Scientist: The target is an Rrf2 family transcriptional regulator from Nostocales: MQLTNKFKYSILALLALTKNHGNSEPLQMHEIEALQGLANRNLESLLTTLKRGGLVKSIRGSQGGYFLAREPEDITILDVFSCIEELDTFLSPKSTSLKTTEKNLIQDLRVETYQAAFSILQKYTLSDLYHRQEMLRKVVMYHI

The starting design is an 83-residue minibinder: MKTPEELFREVLGSVTPRERRRFERQWPVFAKLFGEYRDEDNPERLDAFALRLAARALAAGDKLSALHDLRYVIEEQARRAAQ

The predicted pose of the binder on its target:
């Protein structure tokens, strides 16, 4: 199982919005880019997808921008994954010439592996990742 | 010996409201996972495997995973009984 750059950049963008959560002012796209070092990562497309998936909301106008659509503790990493990744392509069984017994063995392993991976992603929220990110930043600052 | 439905109700009754909302929101992902690997020639095979996954999840204290595994079995058995 491989996490795409699209998924990674979406998490980072959402962490910027998590940091801003509770503030009266939305973040503009360039502010999200600056906070997480996401310049030239096609953030407009990612935010459009996240808005369509109900994870962000946008405010129109020159003073507009983006907010999280839900509380950070109510957005799981699996919510982000299922919003960004094309699950049909990701889950699609690979073609094989294997015999029925060997095919069933491999399919059981794939089901168990994906179920375990999704279960892990379901346990973590944006709030959890944001807290971890802030703790890591403090450790790096002290080592310098 | 508890049926999948009895066990599902017991586990569901033991989770918090936040956990219940998380389970309900994510069920389509797990339903799609199991659906992609269903063997239409031998559908009971995946049911048996999902029950083993549920037992393992419960032994590890992973209630949400167990709920997804059990829900698949319950809904599949109901679907087949209606045919």
């Amino acid at each position: 199982m491989q996490l795409t750059n699209k998924f990674k950049y979406s998490i980072l963008a959402l962490l910027a919005l998590t940091k801003n959560h509770g503030n009266s002012e939305p973040l503009q796209m360039h502010e999200i880019e600056a906070l997480q070092g996401l310049a030239n990562r096609n953030l407009e497309s990612l935010l459009t997808t996240l808005k369509r998936g109900g994870l962000v909301k946008s405010i129109r106008g020159s003073q507009g921008g983006y907010f999280l659509a839900r509380e950070p503790e109510d957005i799981t990493i699996l919510d982000v994954f299922s919003c960004i990744e094309e699950l049909d392509t990701f889950l699609s069984p690979k073609s094989t010439s294997l015999k029925t017994t060997e095919k069933n063995l491999i399919q059981d392993l794939r089901v168990e592996t994906y179920q375990a991976a999704f279960s892990i992603l379901q346990k973590y929220t944006l709030s959890d990742l944001y807290h971890r990110q802030e703790m890591l930043r403090k450790v790096v600052m002290y080592h310098i | 010996m508890k049926t999948p439905e009895e066990l599902f109700r017991e586990v569901l009754g033991s989770v918090t409201p936040r956990e219940r909302r998380r389970f309900e929101r994510q069920w389509p992902v797990f339903a799609k996972l199991f659906g992609e690997y269903r063997d239409e020639d031998n559908p009971e095979r995946l049911d048996a495997f999902a029950l083993r996954l549920a037992a393992r999840a419960l032994a590890a204290g992973d209630k949400l995973s167990a709920l997804h595994d059990l829900r698949y079995v319950i809904e599949e058995q109901a679907r087949r009984a209606a045919q």

Where do they meet?

Colleague: Binder helix 2 lies across the target's hydrophobic Leu78, Leu87, Leu91, Val111, Tyr114 and Phe118. Helices 3 and 4 meet more polar target residues, including Asp108, Glu112, Gln115 and Gln122. All structures and binding changes here are predictions, not measurements. Each round is compared with the parent sequence, the best design so far.

Scientist: What is the predicted binding consequence of R18K with S65N?

Colleague: None. Binder Arg18 forms a salt bridge with the target's Asp74, which the shorter lysine only grazes. Binder Asn65 keeps serine's hydrogen bond to target Ser119 and adds contact with Gln115. The effects may cancel or both be small. Neither mutation is kept.

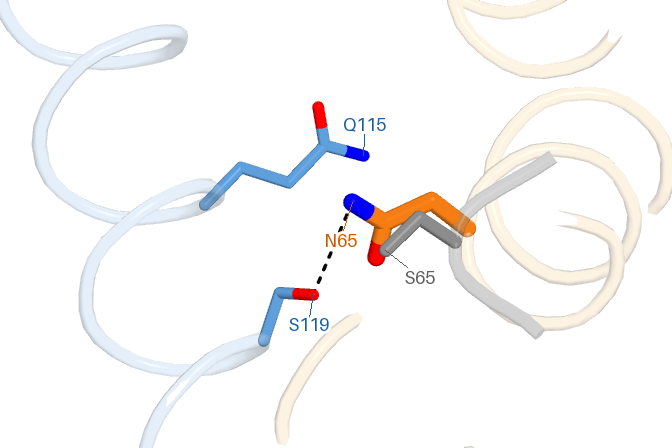
S65N beside target Gln115 and Ser119, with the old side chain gray, the new one orange and target residues blue. These views use one predicted model apiece and draw its polar contacts as dashes; only those that persist from model to model count as bonds in the text.

Scientist: Is R22A with F30S likely to make the binder stickier?

Colleague: No, likely less sticky. In the parent sequence, Arg22 rests against the target's Thr76 and Gln122, and Phe30 against its Leu78, Gln115 and Phe118. The variant cannot be placed reliably. Shrinking both side chains probably costs packing, though their shares cannot be separated.

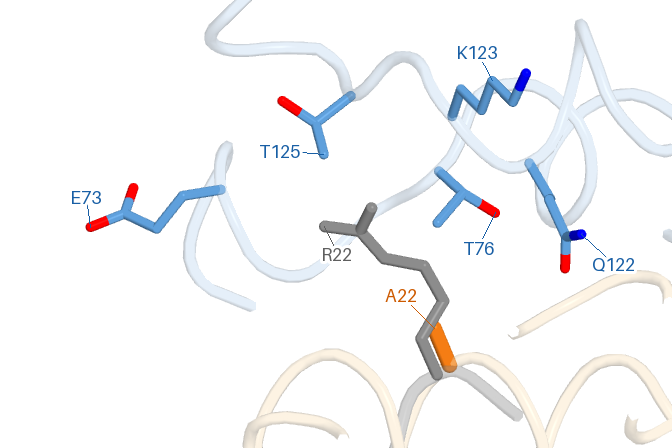
R22A with target Glu73, Thr76, Gln122, Lys123 and Thr125.

Scientist: Where does D62L land relative to the parent sequence?

Colleague: Below it, as predicted here. Asp62, in a binder loop, pairs with the target's Lys123. Leucine has no charge to offer, which may explain the decline, but the variant's binding geometry is uncertain.

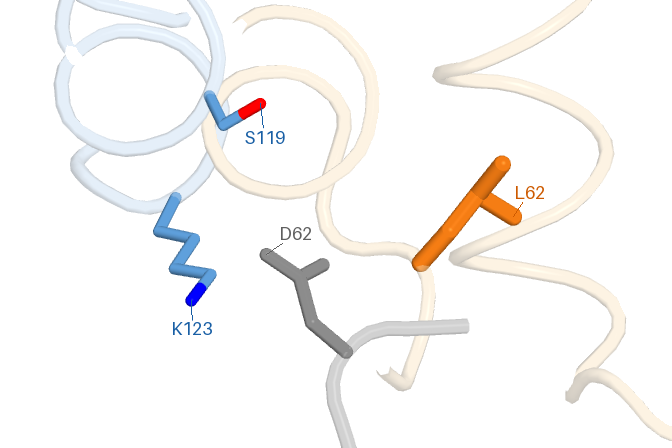
D62L laid onto the earlier design's pose, with target Ser119 and Lys123.

Scientist: Would you classify D69E as affinity-enhancing, affinity-reducing or neutral?

Colleague: Neutral in the model. Asp69 on binder helix 4 hydrogen-bonds to target Gln115, while the longer glutamate only brushes it, and some helix 2 contacts shift. That bond seems dispensable. The parent sequence stays.

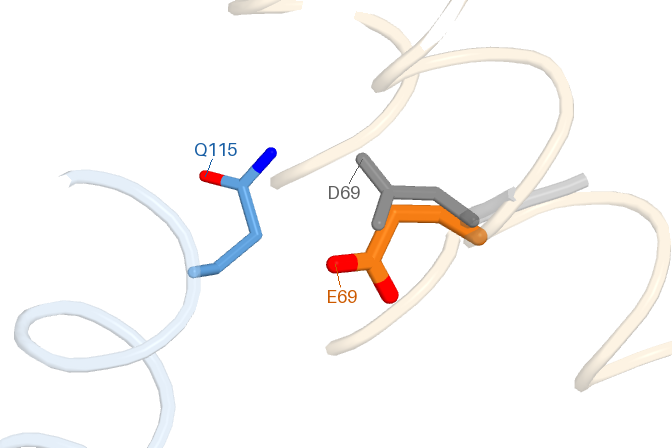
D69E with target Gln115.

Scientist: What verdict describes the expected effect of L33A on binding?

Colleague: Decline. Leu33 on binder helix 2 nestles among the target's Leu91, Tyr114, Gln115 and Phe118. No dependable pose emerges for the variant, but alanine's lone methyl group presumably leaves this largely hydrophobic patch unfilled.

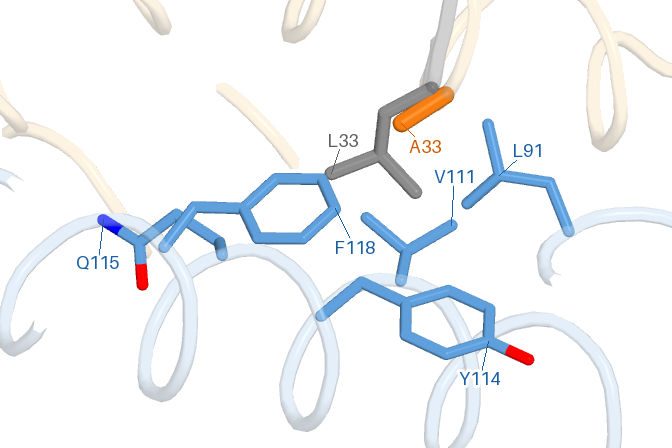
L33A with target Leu91, Val111, Tyr114, Gln115 and Phe118.

Scientist: Should V73L make the binder hold more tightly?

Colleague: No, binding is likely unchanged. Neither valine nor leucine at this helix 4 position touches the target consistently. Binder Phe30 picks up target Gln122 without evident benefit, so valine stays.

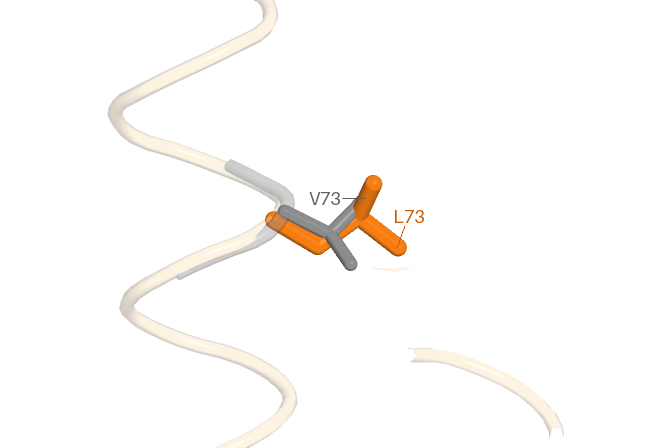
V73L, with no target residue close enough to draw.

Scientist: Where does A57Y fall against the parent sequence?

Colleague: Far above it in predicted binding. Ala57 on binder helix 3 makes no lasting contact, whereas tyrosine reaches the target's Gln115. The backbone of binder Ser65 also gains a hydrogen bond to that glutamine, and binder Phe30 meets target Gln122. The broad ring plausibly fills a gap and steadies the glutamine. A57Y is carried forward.

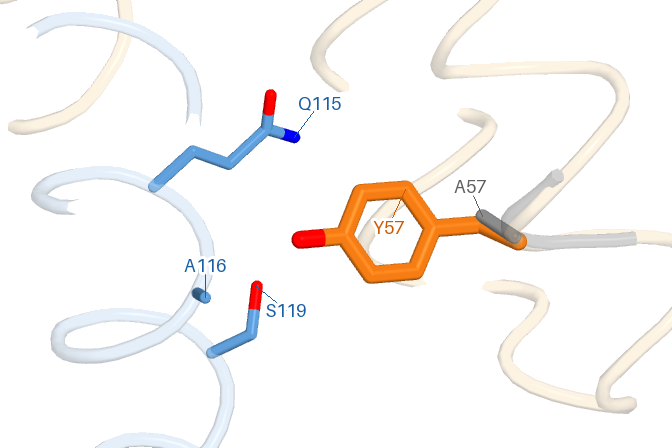
A57Y with target Gln115, Ala116 and Ser119.

Scientist: How would you classify Y37I with F49I?

Colleague: As affinity-reducing, by prediction. Binder Tyr37 hydrogen-bonds to the backbone of target Leu91. Isoleucine loses that bond and the contacts with target Gln107, Arg110 and Tyr114, though it gains Lys94. On binder helix 3, Ile49 keeps target Asp108 but gives up Val111 and Glu112. The branched side chains seem to cover less than the rings, and either mutation could be responsible.

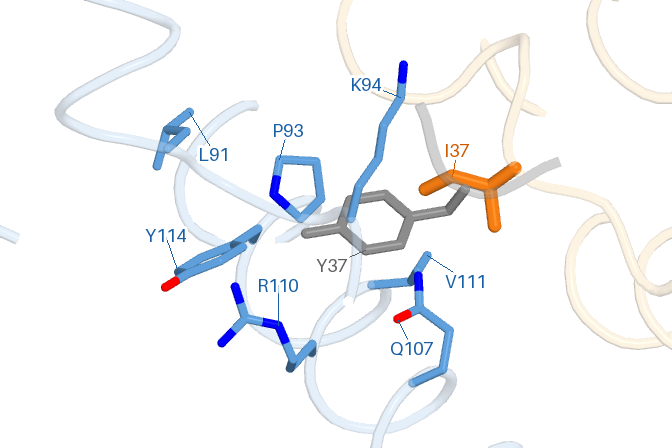
Y37I with target Leu91, Pro93, Lys94, Gln107, Arg110, Val111 and Tyr114.

Scientist: What change in binding is computed for K32R?

Colleague: None. Both side chains reach from helix 2 to touch the target's Leu87 and form a salt bridge with its Asp88, although arginine loses Leu91. Either positive residue appears to serve, and lysine stays.

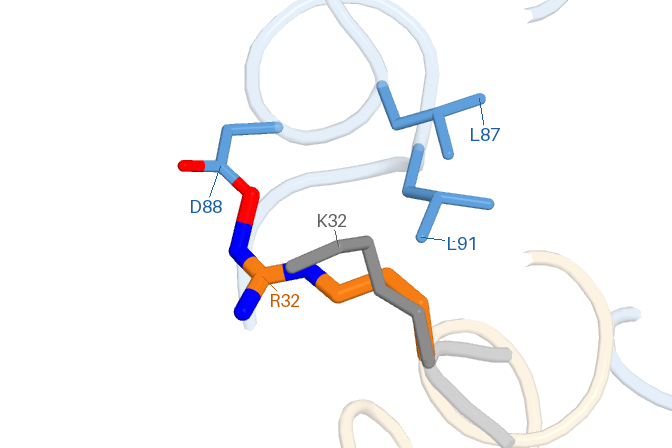
K32R with target Leu87, Asp88 and Leu91.

Scientist: Is Y37F likely to be stickier?

Colleague: No, likely about the same. Without the hydroxyl, the hydrogen bond to target Leu91 disappears, yet the ring still lies against the target's Gln107, Arg110, Val111 and Tyr114. This suggests that the ring matters more than the bond. Tyrosine is retained.

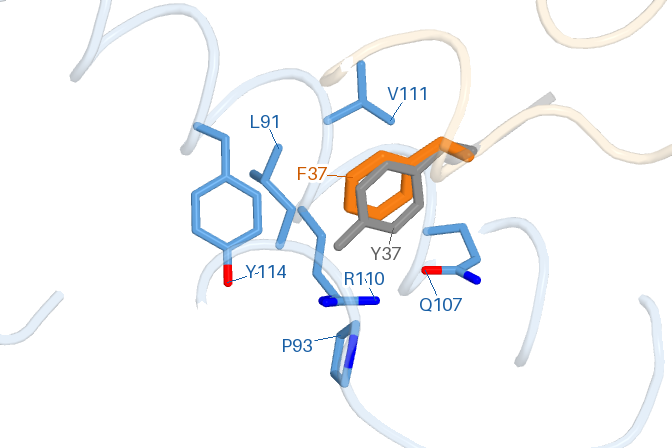
Y37F with target Leu91, Pro93, Gln107, Arg110, Val111 and Tyr114.

Scientist: Where does Y57T land?

Colleague: Below the parent sequence in the predictions. Threonine hardly reaches the target's Gln115, and binder Ser65 loses its backbone bond to that residue. Binder Leu53 now touches the glutamine, but apparently cannot stand in for the ring.

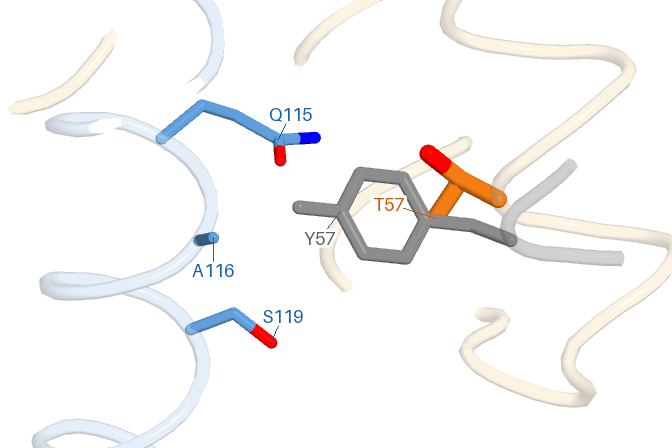
Y57T with target Gln115, Ala116 and Ser119.

Scientist: Is Q26H enhancing, reducing or neutral?

Colleague: It is predicted to enhance affinity. Gln26 on binder helix 2 hydrogen-bonds to the target's Thr76 and Asp79. Histidine keeps both bonds, adds one to target Gln122 and fits against Thr76. Next door, binder Arg25 gains a salt bridge to target Asp79 and a bond to the backbone of Asp74. A compact, rigid ring that can donate and accept hydrogen bonds seems to suit this polar spot. Q26H joins the parent sequence.

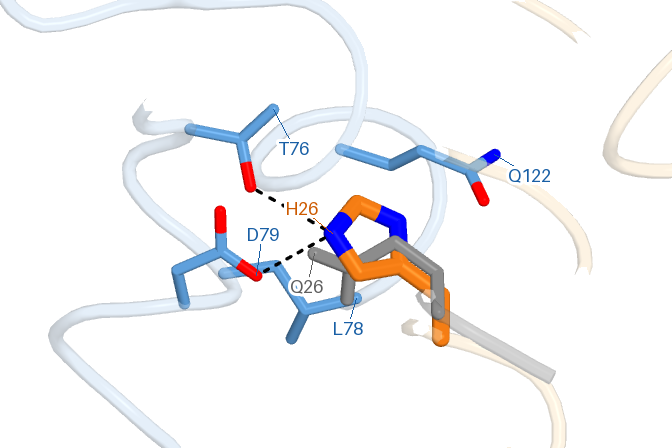
Q26H with target Thr76, Leu78, Asp79 and Gln122.

Scientist: Briefly, what is the modelled binding consequence of H26R?

Colleague: A steep decline. Arginine forms a salt bridge with target Asp79 and bonds to Ser82, but abandons Thr76 and Gln122. Binder Arg25 also loses its own bridge to that aspartate. The long side chain probably overshoots histidine's partners and competes with its neighbor, so matching charge alone seems insufficient.

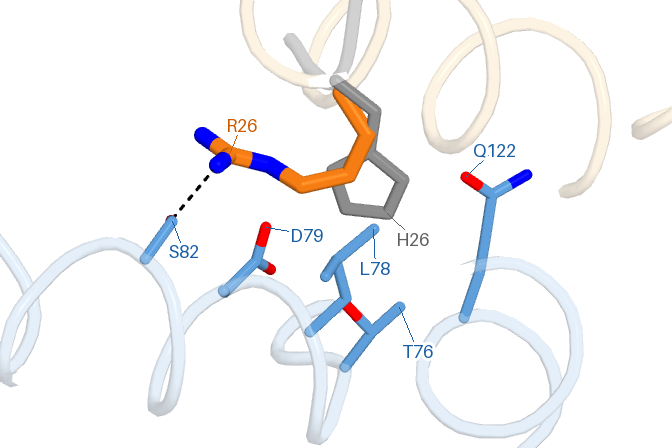
H26R with target Thr76, Leu78, Asp79, Ser82 and Gln122.

Scientist: Would E36L with D39N make the binder stickier?

Colleague: No, it is likely unchanged. Binder Leu36 keeps glutamate's contact with target Leu91 and adds Pro93. In the binder loop, Asn39 hydrogen-bonds to target Asn104, which aspartate only skims. These extra contacts bring no evident gain, and neither mutation is kept.

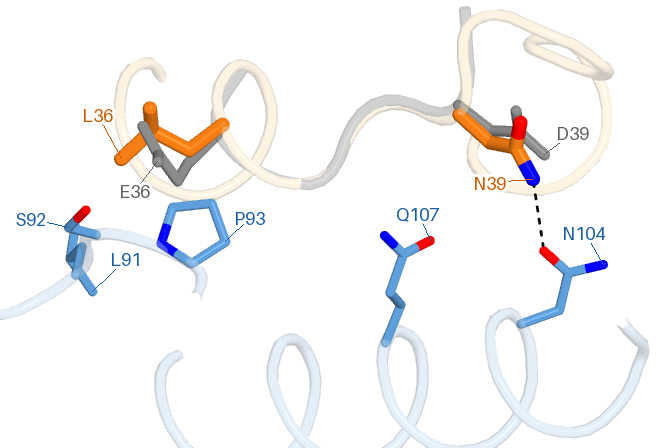
E36L and D39N with target Leu91, Ser92, Pro93, Asn104 and Gln107.

Scientist: Where does F49R stand relative to the parent sequence?

Colleague: Below it in computed binding. Binder Phe49 spans the target's Asp108, Val111 and Glu112. Arginine gains a salt bridge to Asp108 but leaves Glu112, while binder residues 36, 37 and 46 lose some packing. The new charge pair apparently fails to repay the loss of a flat hydrophobic face.

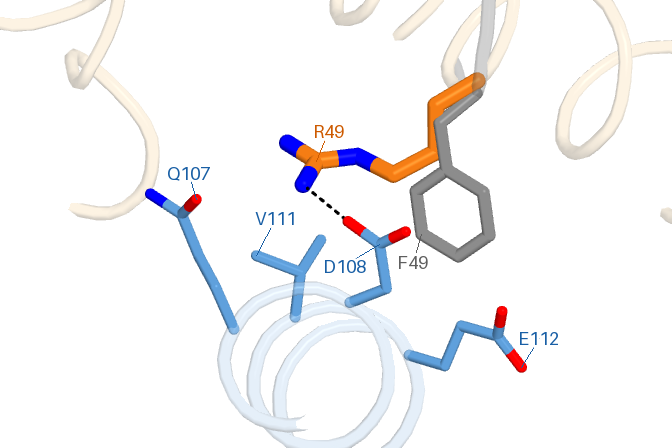
F49R with target Gln107, Asp108, Val111 and Glu112.

Scientist: Which class does Y57R belong to?

Colleague: Affinity-reducing, in the model. Arginine hydrogen-bonds to target Gln115 where tyrosine lies against it, and the backbone bond from binder Ser65 is lost again. With alanine and threonine also trailing tyrosine, ring packing looks more useful here than length or polarity.

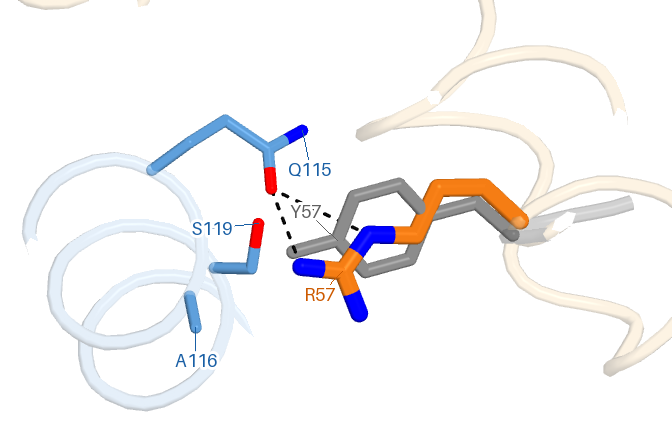
Y57R with target Gln115, Ala116 and Ser119.

Scientist: What is predicted for binding with E36K and L46Y?

Colleague: Improvement. Binder Lys36 touches target Leu91, as glutamate does. On binder helix 3, Leu46 rests on target Val111, whereas tyrosine only grazes it and Asp108. Binder Phe34 gains target Gln115, and binder Phe49 loses target Glu112. These contacts do not clearly explain the gain. Lysine might suit the target's nearby Asp88, but this round isolates neither mutation. Both are carried forward.

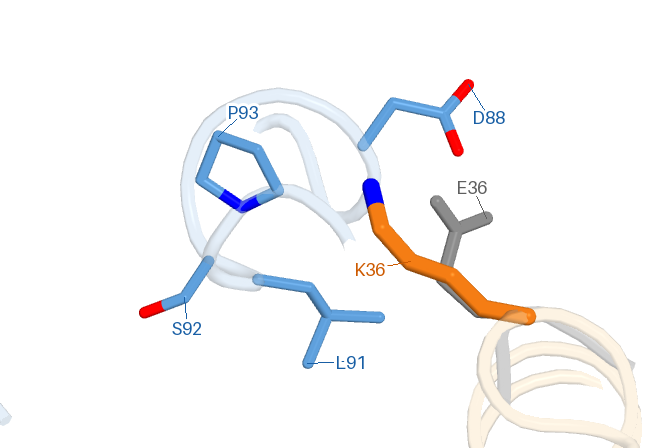
E36K with target Asp88, Leu91, Ser92 and Pro93.

Scientist: Is K32L with L53Y likely to tighten the grip?

Colleague: No, it likely loosens it. Binder Leu32 touches the target's Leu87 and Leu91 but forfeits lysine's salt bridge to Asp88. Binder Tyr53 adds a hydrogen bond to leucine's contact with target Glu112, while binder Arg56 loses its bridge to that glutamate. Either lost charge pair could matter, and the parent sequence stays.

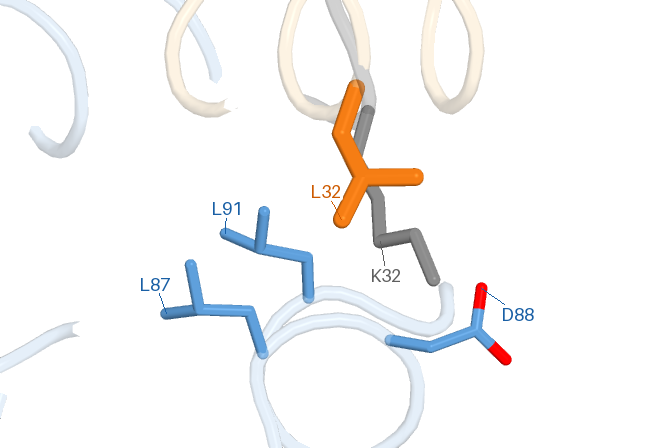
K32L with target Leu87, Asp88 and Leu91.

Scientist: Which design comes out best overall?

Colleague: The one carrying Q26H, E36K, L46Y and A57Y. It has a confidently modelled interface and is predicted to bind far better than the start: MKTPEELFREVLGSVTPRERRRFERHWPVFAKLFGKYRDEDNPERYDAFALRLAARYLAAGDKLSALHDLRYVIEEQARRAAQ

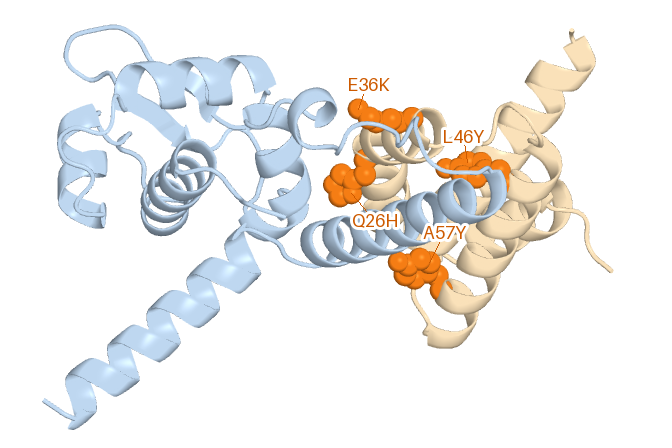
The whole final complex, with the target pale blue, the binder pale orange and side chains that differ from the start as orange spheres.

Scientist: So what does this target want from a binder?

Colleague: The predictions favor an aromatic ring at binder position 57, against target Gln115, and a compact hydrogen-bonding histidine at 26, among target Thr76, Asp79 and Gln122. They favor hydrophobic bulk at binder Leu33 and Phe49, and probably at Phe30 and position 37, where tyrosine and phenylalanine both serve. Around that core, they favor a positive residue at 32 for target Asp88 and, less certainly, aspartate at 62. Binder Lys36 and Tyr46 are supported only as a pair.

They argue against shrinking the core side chains, replacing salt-bridging residues with leucine, or putting arginine at 26, 49 or 57, where a new polar contact comes at the expense of existing ones.